# Mutating a helical minibinder against a cytochrome c domain

A glutamate flanked by a leucine and a valine stands out at this site on a cytochrome c domain-containing protein from Hyphomicrobiales. The surface around it mixes acidic side chains, small hydrophobic ones and a loop with exposed backbone.

Target sequence, possibly one domain of the full protein: MRVTIASIIAGSNAIVPAVHAQDIHEGRQLALEVCAVCHAVLTGQAQSPFAEAPSFEAVAAIPGMTAAALNVWLTAQDHPTMPNIVLSQTDVQDVSAYILSLRK

Starting minibinder, 77 residues: SLRDELEALARALGRGDDRDIRRALERFRRALEASDEDDEVTRRYRRHYGIIARAVNSGDYDAEILRRMAERFLRNA

Structure prediction before any mutation:
Amino acid sequence: MRVTIASIIAGSNAIVPAVHAQDIHEGRQLALEVCAVCHAVLTGQAQSPFAEAPSFEAVAAIPGMTAAALNVWLTAQDHPTMPNIVLSQTDVQDVSAYILSLRK
Amino acid sequence: SLRDELEALARALGRGDDRDIRRALERFRRALEASDEDDEVTRRYRRHYGIIARAVNSGDYDAEILRRMAERFLRNA
Repeated sequence: MRVTIASIIAGSNAIVPAVHAQDIHEGRQLALEVCAVCHAVLTGQAQSPFAEAPSFEAVAAIPGMTAAALNVWLTAQDHPTMPNIVLSQTDVQDVSAYILSLRK
Repeated sequence: SLRDELEALARALGRGDDRDIRRALERFRRALEASDEDDEVTRRYRRHYGIIARAVNSGDYDAEILRRMAERFLRNA
């Protein structure tokens, strides 16, 4: 049986659907609503509300920091001092993109 | 309204009683279901509900942290 994938995009230019890629704007909003309870989340903020929570700028500046590393950190829930916050895959992607956007 | 229900949830979180919190969370969920709107504001409330609900349902949550999250949302919503 030959199954033709319903992909009808005959090698032409694709109209990019609203696939949820990383969204820095949504990541910033989540940072302000959620993470900022404990973290400094904006450019130029060195001091977090909770002294033991590094600023997002400091996190972004960690040598070798990648989206994959942040994804592991944010989903592994092995950080003993962070509250047990369960972010969706979309939320993780958006916040990670935002954090990395703070890297110089 | 969605705002009224989130404000009630924030107050329940401030009291710290798990049963009151779950009751307020259920009311918030029902208000979201009753809202058939697909606008940006409603989507933001839905996303915020999801975060709070997953934390509460994990069974290991900090009510004061969740209250502060709700209050920050309410300032920006």

The structures and binding effects described here, however plausible, were computed and never measured.

The starting binder met the target mainly through helices 3 and 4. On helix 3, R47 formed salt bridges with target E26, D91 and D94, while R54 reached target D91 and the backbone of target V86. Helix 4 lay over target E33, V34 and V37. Every mutation below was made in the binder, and each mutant was compared with the running best, initially the starting design.

## I to L at position 51, R to L at position 72

This mutant was predicted to impair binding. On helix 3, L51 rested against target L87, as the isoleucine had. On helix 4, L72 touched target E33, A36 and V37, but its side chain could not replace the arginine's hydrogen bond to the target L32 backbone.

Binder R47 traded its salt bridge with target D94 for one with E33, and binder R54 lost its bridge to target D91 and its packing against V86. These losses may explain the result, though neither mutation could be blamed alone.

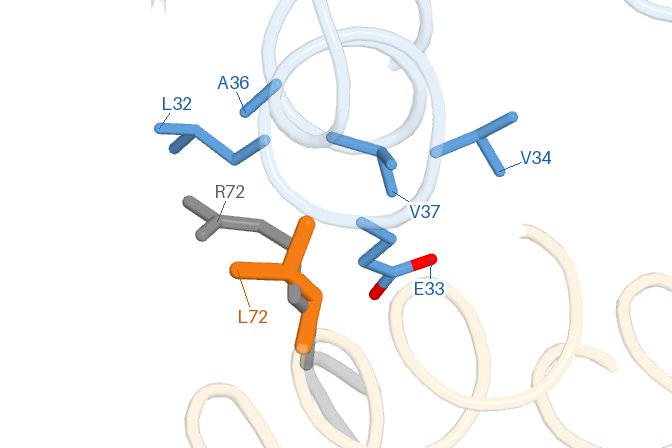
R to L at position 72, with the old side chain in gray, the new one in orange, and target L32, E33, V34, A36 and V37 in blue. Here and below, any dashes link polar atoms that lie close in one sampled model; the text counts only contacts that most of the models share.

## I to V at position 51, D to R at position 60

The pair was predicted to be neutral, so the running best stayed. The shorter V51 touched target V34 instead of L87. Binder loop residue 60 kept its hydrogen bond to target N84, probably because that bond used the binder's backbone, which a charge reversal leaves available.

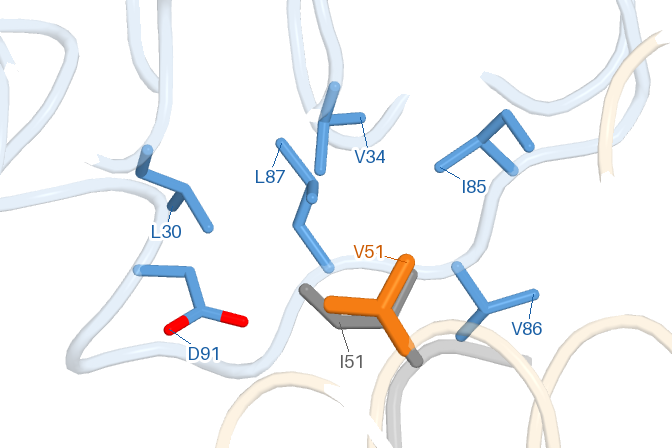
I to V at position 51, among target L30, V34, L87 and D91.

## R to W at position 47, R to E at position 72

These mutations were expected to reduce affinity sharply. The mutant could not be placed reliably on the target, leaving only the old contacts to reason from. Tryptophan cannot reproduce the salt bridges of binder R47, and a glutamate at 72 would bring negative charge close to target E33. Either could have been costly on this acidic surface.

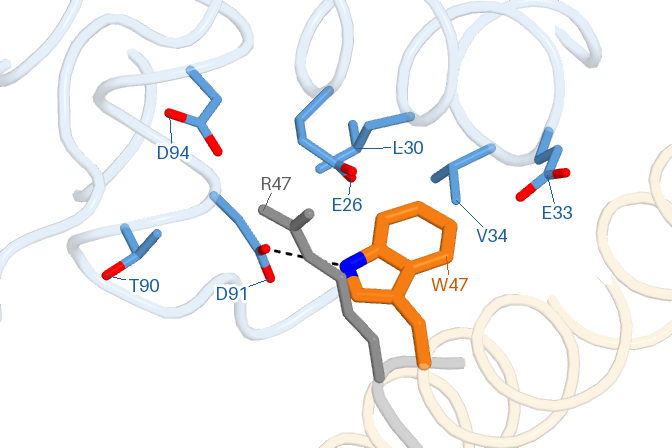
R to W at position 47, with target E26, L30, D91 and D94.

## I to Q at position 51, L to Y at position 66, R to K at position 72

This combination was predicted to be strongly deleterious, and its bound arrangement was uncertain. Glutamine put a polar group where binder I51 had met target L87. Tyrosine added bulk on helix 4, where L66 had only grazed target I85. Lysine kept the charge at 72, though with different reach and hydrogen-bonding geometry. Their effects could not be separated.

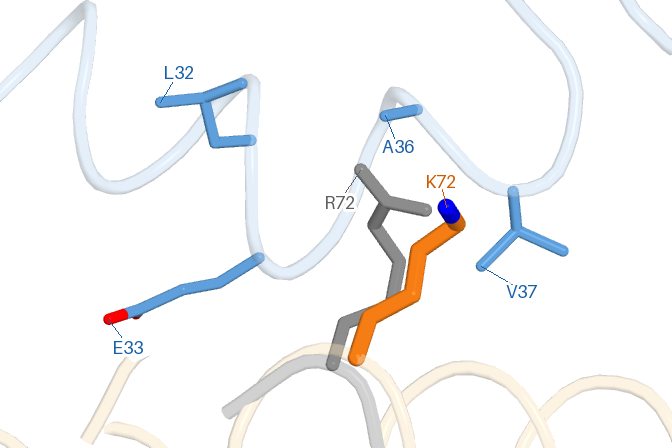
R to K at position 72, beside target L32, E33, A36 and V37.

## R to I at position 44, D to L at position 60, R to F at position 72

Binding was predicted to be severely impaired, and no dependable complex emerged. Binder R44, on helix 3, had hydrogen-bonded to target Q29, and binder R72 to the target L32 backbone. Their hydrophobic replacements could make neither bond and removed positive charge, a plausible cause. The part played by L60 was unclear, since that position had bonded through its backbone.

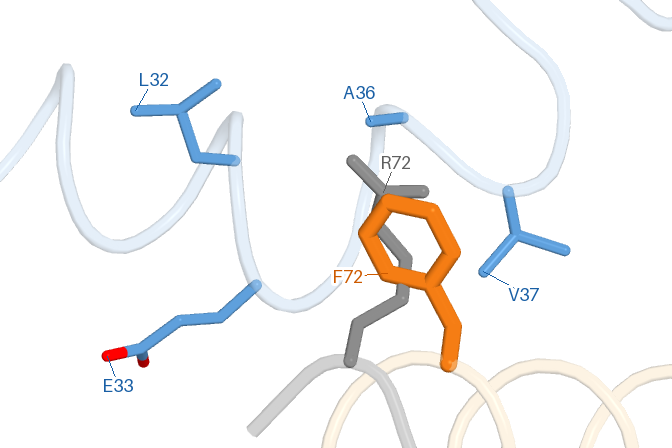
R to F at position 72, near target L32, E33, A36 and V37.

## D to L at position 60, M to W at position 69

A large reduction in affinity was expected here too, again without a trustworthy bound structure. M69, on binder helix 4, had nestled against target V34 and I85, and a rigid tryptophan may have been too large to replace it. Position 60 had tolerated arginine, which casts suspicion on W69, but L60 was never tested alone.

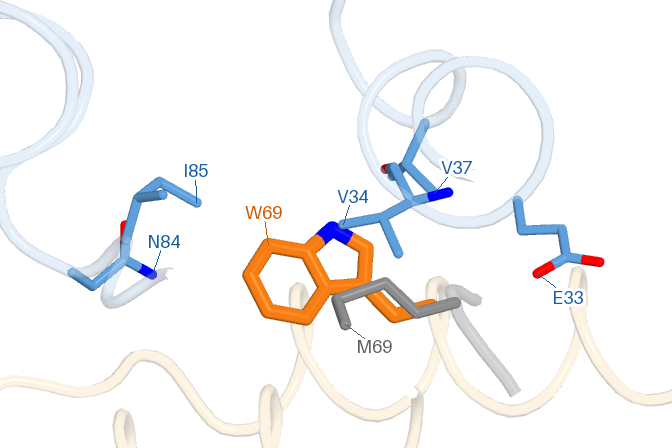
M to W at position 69, with target E33, V34, V37 and I85.

## I to N at position 65

This single mutation was predicted to be deleterious. On binder helix 4, I65 had spanned target V37 and P83, whereas asparagine reached only P83. Binder S58 also lost its hydrogen bond to target N84. A new salt bridge from binder R43 to target E26 apparently did not compensate, suggesting that the valine and proline suited a hydrophobic partner better.

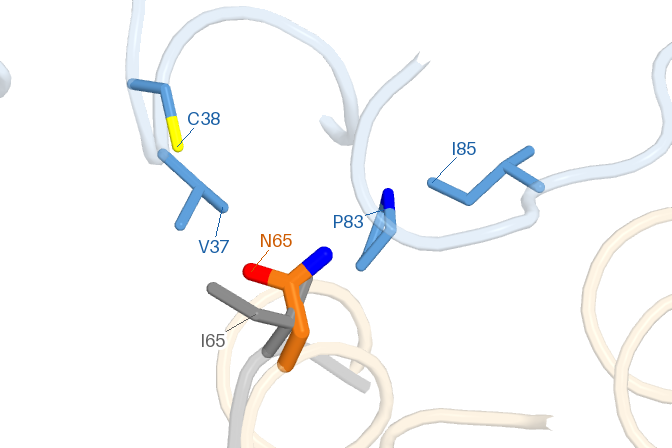
I to N at position 65, near target V37, C38, P83 and I85.

## F to D at position 73

The aspartate was predicted to impair binding greatly, and the mutant found no well-defined position on the target. The ring of F73, on binder helix 4, had lain against target E33. The mutation removed that broad surface and would set one carboxylate near another, so lost packing and charge repulsion were both likely contributors.

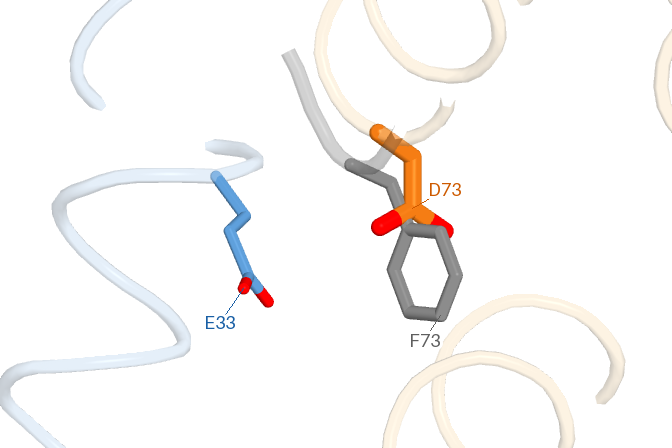
F to D at position 73, next to target E33.

## V to A at position 41, R to Q at position 68

Together these were expected to enhance affinity, and the mutant became the running best. Binder position 41, on helix 3, made no lasting target contact before or after. On helix 4, Q68 leaned on target V37 just as the arginine had. The contacts did not explain the gain or show which mutation supplied it.

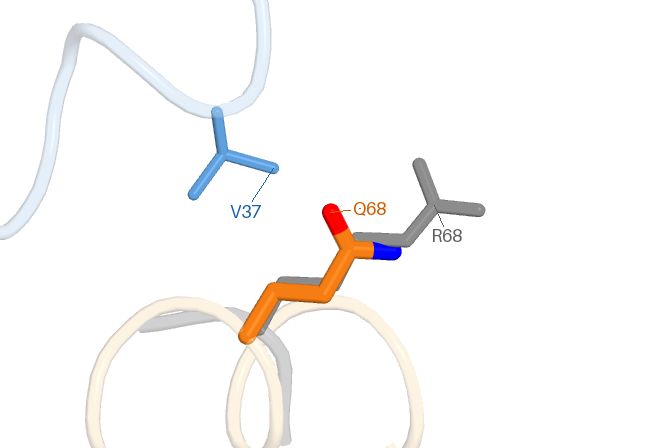
R to Q at position 68, beside target V37.

## M to F at position 69, R to Y at position 72, N to L at position 76

This helix 4 mutant was predicted to be highly deleterious, with no reliable binding geometry. Aromatic rings replaced flexible side chains over the target stretch from L32 to V37 and may have crowded it. Binder N76 had only skimmed target L32 and E33, so its old contacts said little about the leucine.

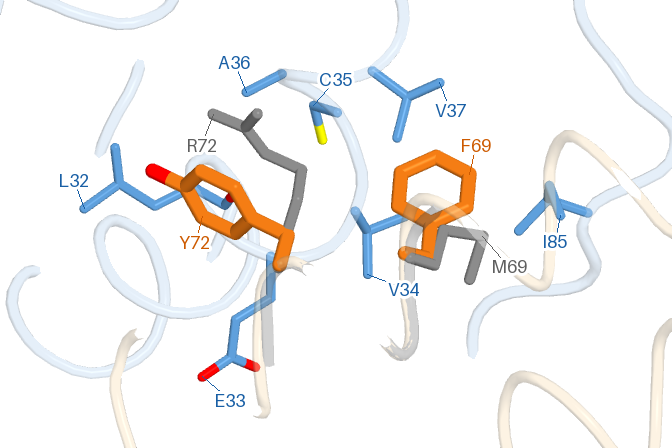
R to Y at position 72 and M to F at position 69, overlaid on the earlier design's pose, with target L32, E33, V34, V37 and I85.

## A to T at position 55

Threonine was predicted to improve binding and was carried forward with A41 and Q68. On binder helix 3, A55 had scarcely reached target N84 and I85. T55 formed a hydrogen bond to the target V86 backbone, and binder I51 gained contact with target D91.

Here the credit belonged to a single mutation. A small hydroxyl-bearing side chain seems to have been just long enough to satisfy an exposed backbone group without crowding the loop.

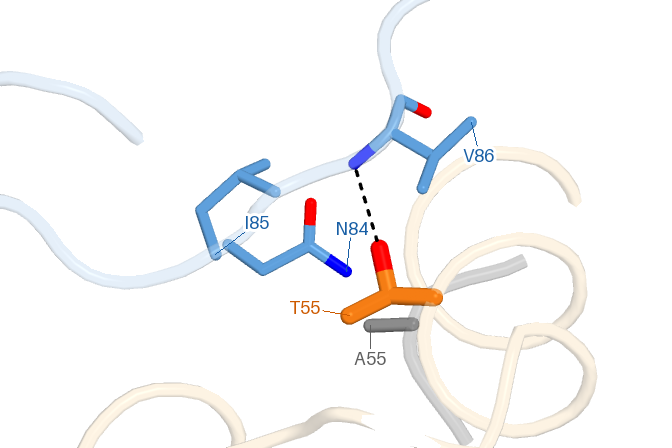
A to T at position 55, alongside target N84, I85 and V86.

## R to N at position 72

The mutation was predicted to be neutral, leaving the running best unchanged. Binder N72 kept the hydrogen bond to the target L32 backbone, added one to that of E33 and still touched V37. It gave up the arginine's packing against target E33 and A36, while binder I65 lost target V37. Gains and losses apparently balanced, implying that position 72 did not need a positive charge.

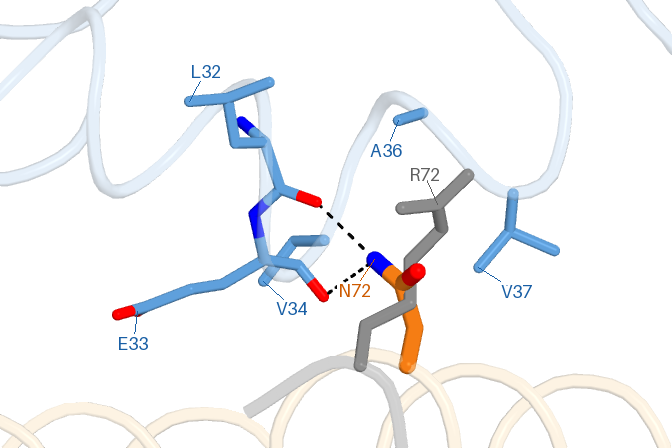
R to N at position 72, with target L32, E33, A36 and V37.

## E to D at position 40, L to F at position 66, M to A at position 69

Affinity was expected to stay about the same, and these mutations were not kept. On binder helix 3, E40 had brushed target Q29, whereas D40 made no lasting contact. Binder A69 still touched target V34, and the larger F66 settled against target I85. Binder I51 and T55 also gained packing against target L30 and V86, respectively. These additions may have offset the loss of methionine's bulk.

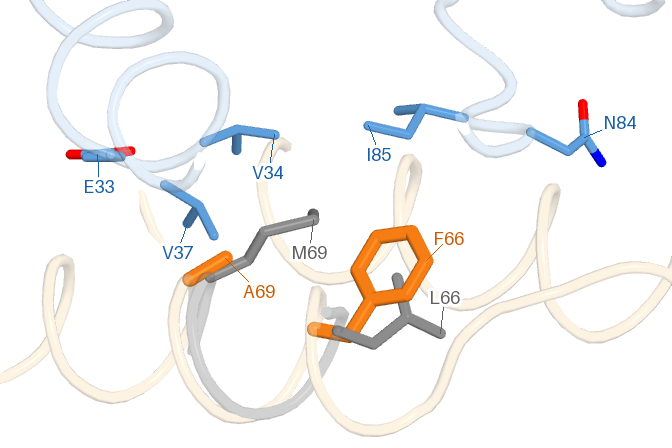
M to A at position 69 and L to F at position 66, near target V34, V37 and I85.

## I to V at position 51, L to R at position 66

This pair was predicted to impair binding severely, and no credible complex was obtained. Binder I51 had contacted target L87 and D91, but valine there had appeared in an earlier neutral mutant. R66 was therefore the likelier culprit, perhaps because it brought a long, charged side chain toward hydrophobic target I85, though no mutant isolated it.

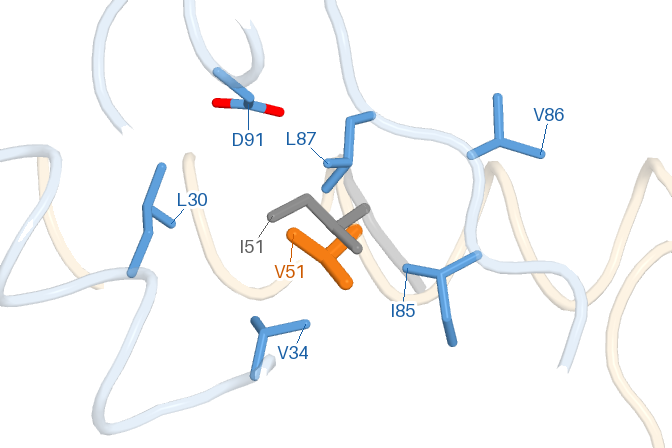
I to V at position 51, overlaid on the earlier design's pose, with target L30, V34, L87 and D91.

## Q to W at position 68, M to F at position 69, F to N at position 73

The mutant was expected to reduce affinity greatly. Its new rings did extend their reach: W68 touched target F50 as well as V37, and F69 touched target V37 and I85 as well as V34. However, N73 lost the contact with target E33, and binder R47 switched a salt bridge from target D94 to E33. Binder I51 and I65 also let go of target D91 and V37, respectively.

Added bulk may have disturbed the wider fit, and losing F73 had already been unfavorable with aspartate. More local packing did not guarantee a better design.

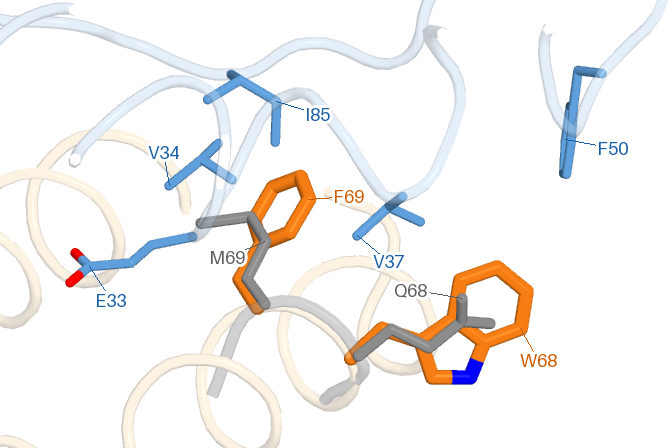
M to F at position 69 and Q to W at position 68, with target V34, V37, F50 and I85.

## E to A at position 37, R to N at position 72, N to R at position 76

This combination was predicted to be beneficial and became the running best. Binder N72 again bonded to the backbone of target L32 and E33, and binder I65 again lost target V37. Where N76 had made no lasting contact, R76 lay against target L32 and E33. Binder loop residue 37 had no steady target partner in either form.

Since N72 alone had been neutral, the gain probably involved the other mutations. R76 added packing and restored positive charge near target E33, while A37 made the binder less negative. Their shares could not be separated.

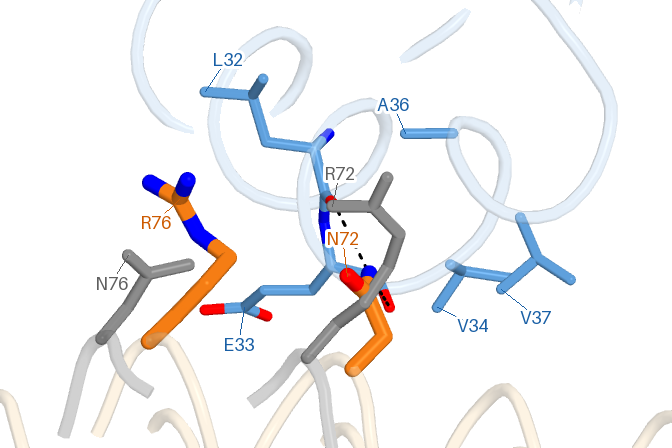
R to N at position 72 and N to R at position 76, beside target L32, E33, A36 and V37.

## The design and what the target wants

The best design overall carried A37, A41, T55, Q68, N72 and R76, which together were predicted to improve binding greatly over the start. Its interface was modelled with confidence.

Final sequence: SLRDELEALARALGRGDDRDIRRALERFRRALEASDADDEATRRYRRHYGIIARTVNSGDYDAEILRQMAENFLRRA

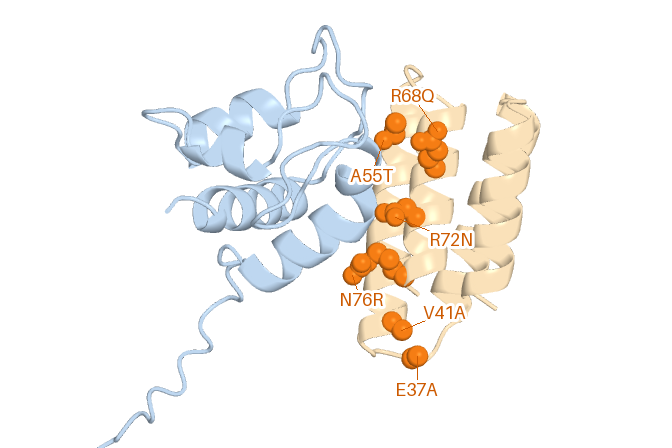
The whole final complex, with the target in pale blue, the binder in pale orange and side chains that differ from the start as orange spheres.

On binder helix 3, the predictions favored arginines facing the target's acids: R47 against E26, D91 and D94, R54 against D91, and R44 against E33. They also favored a hydrophobic I51 against target L87 and a small hydrogen-bonding T55 at the target V86 backbone. Binder S58 and the backbone of residue 60 held target N84.

On binder helix 4, the predictions favored moderately sized hydrophobic side chains, with I65 at target P83 and M69 at target V34 and I85, although A69 was tolerated in a mutant carrying F66. Around target E33, they favored an aromatic F73, an arginine at 76, and a side chain at 72 that could hydrogen-bond to the target backbone, whether arginine or asparagine.

The clearest things to avoid were aspartate at binder position 73 and asparagine at 65. Less certainly, because the mutations came in groups, the predictions disfavored losing R47, arginine at 66, aromatic rings at 69, and acidic, aromatic or hydrophobic side chains at 72.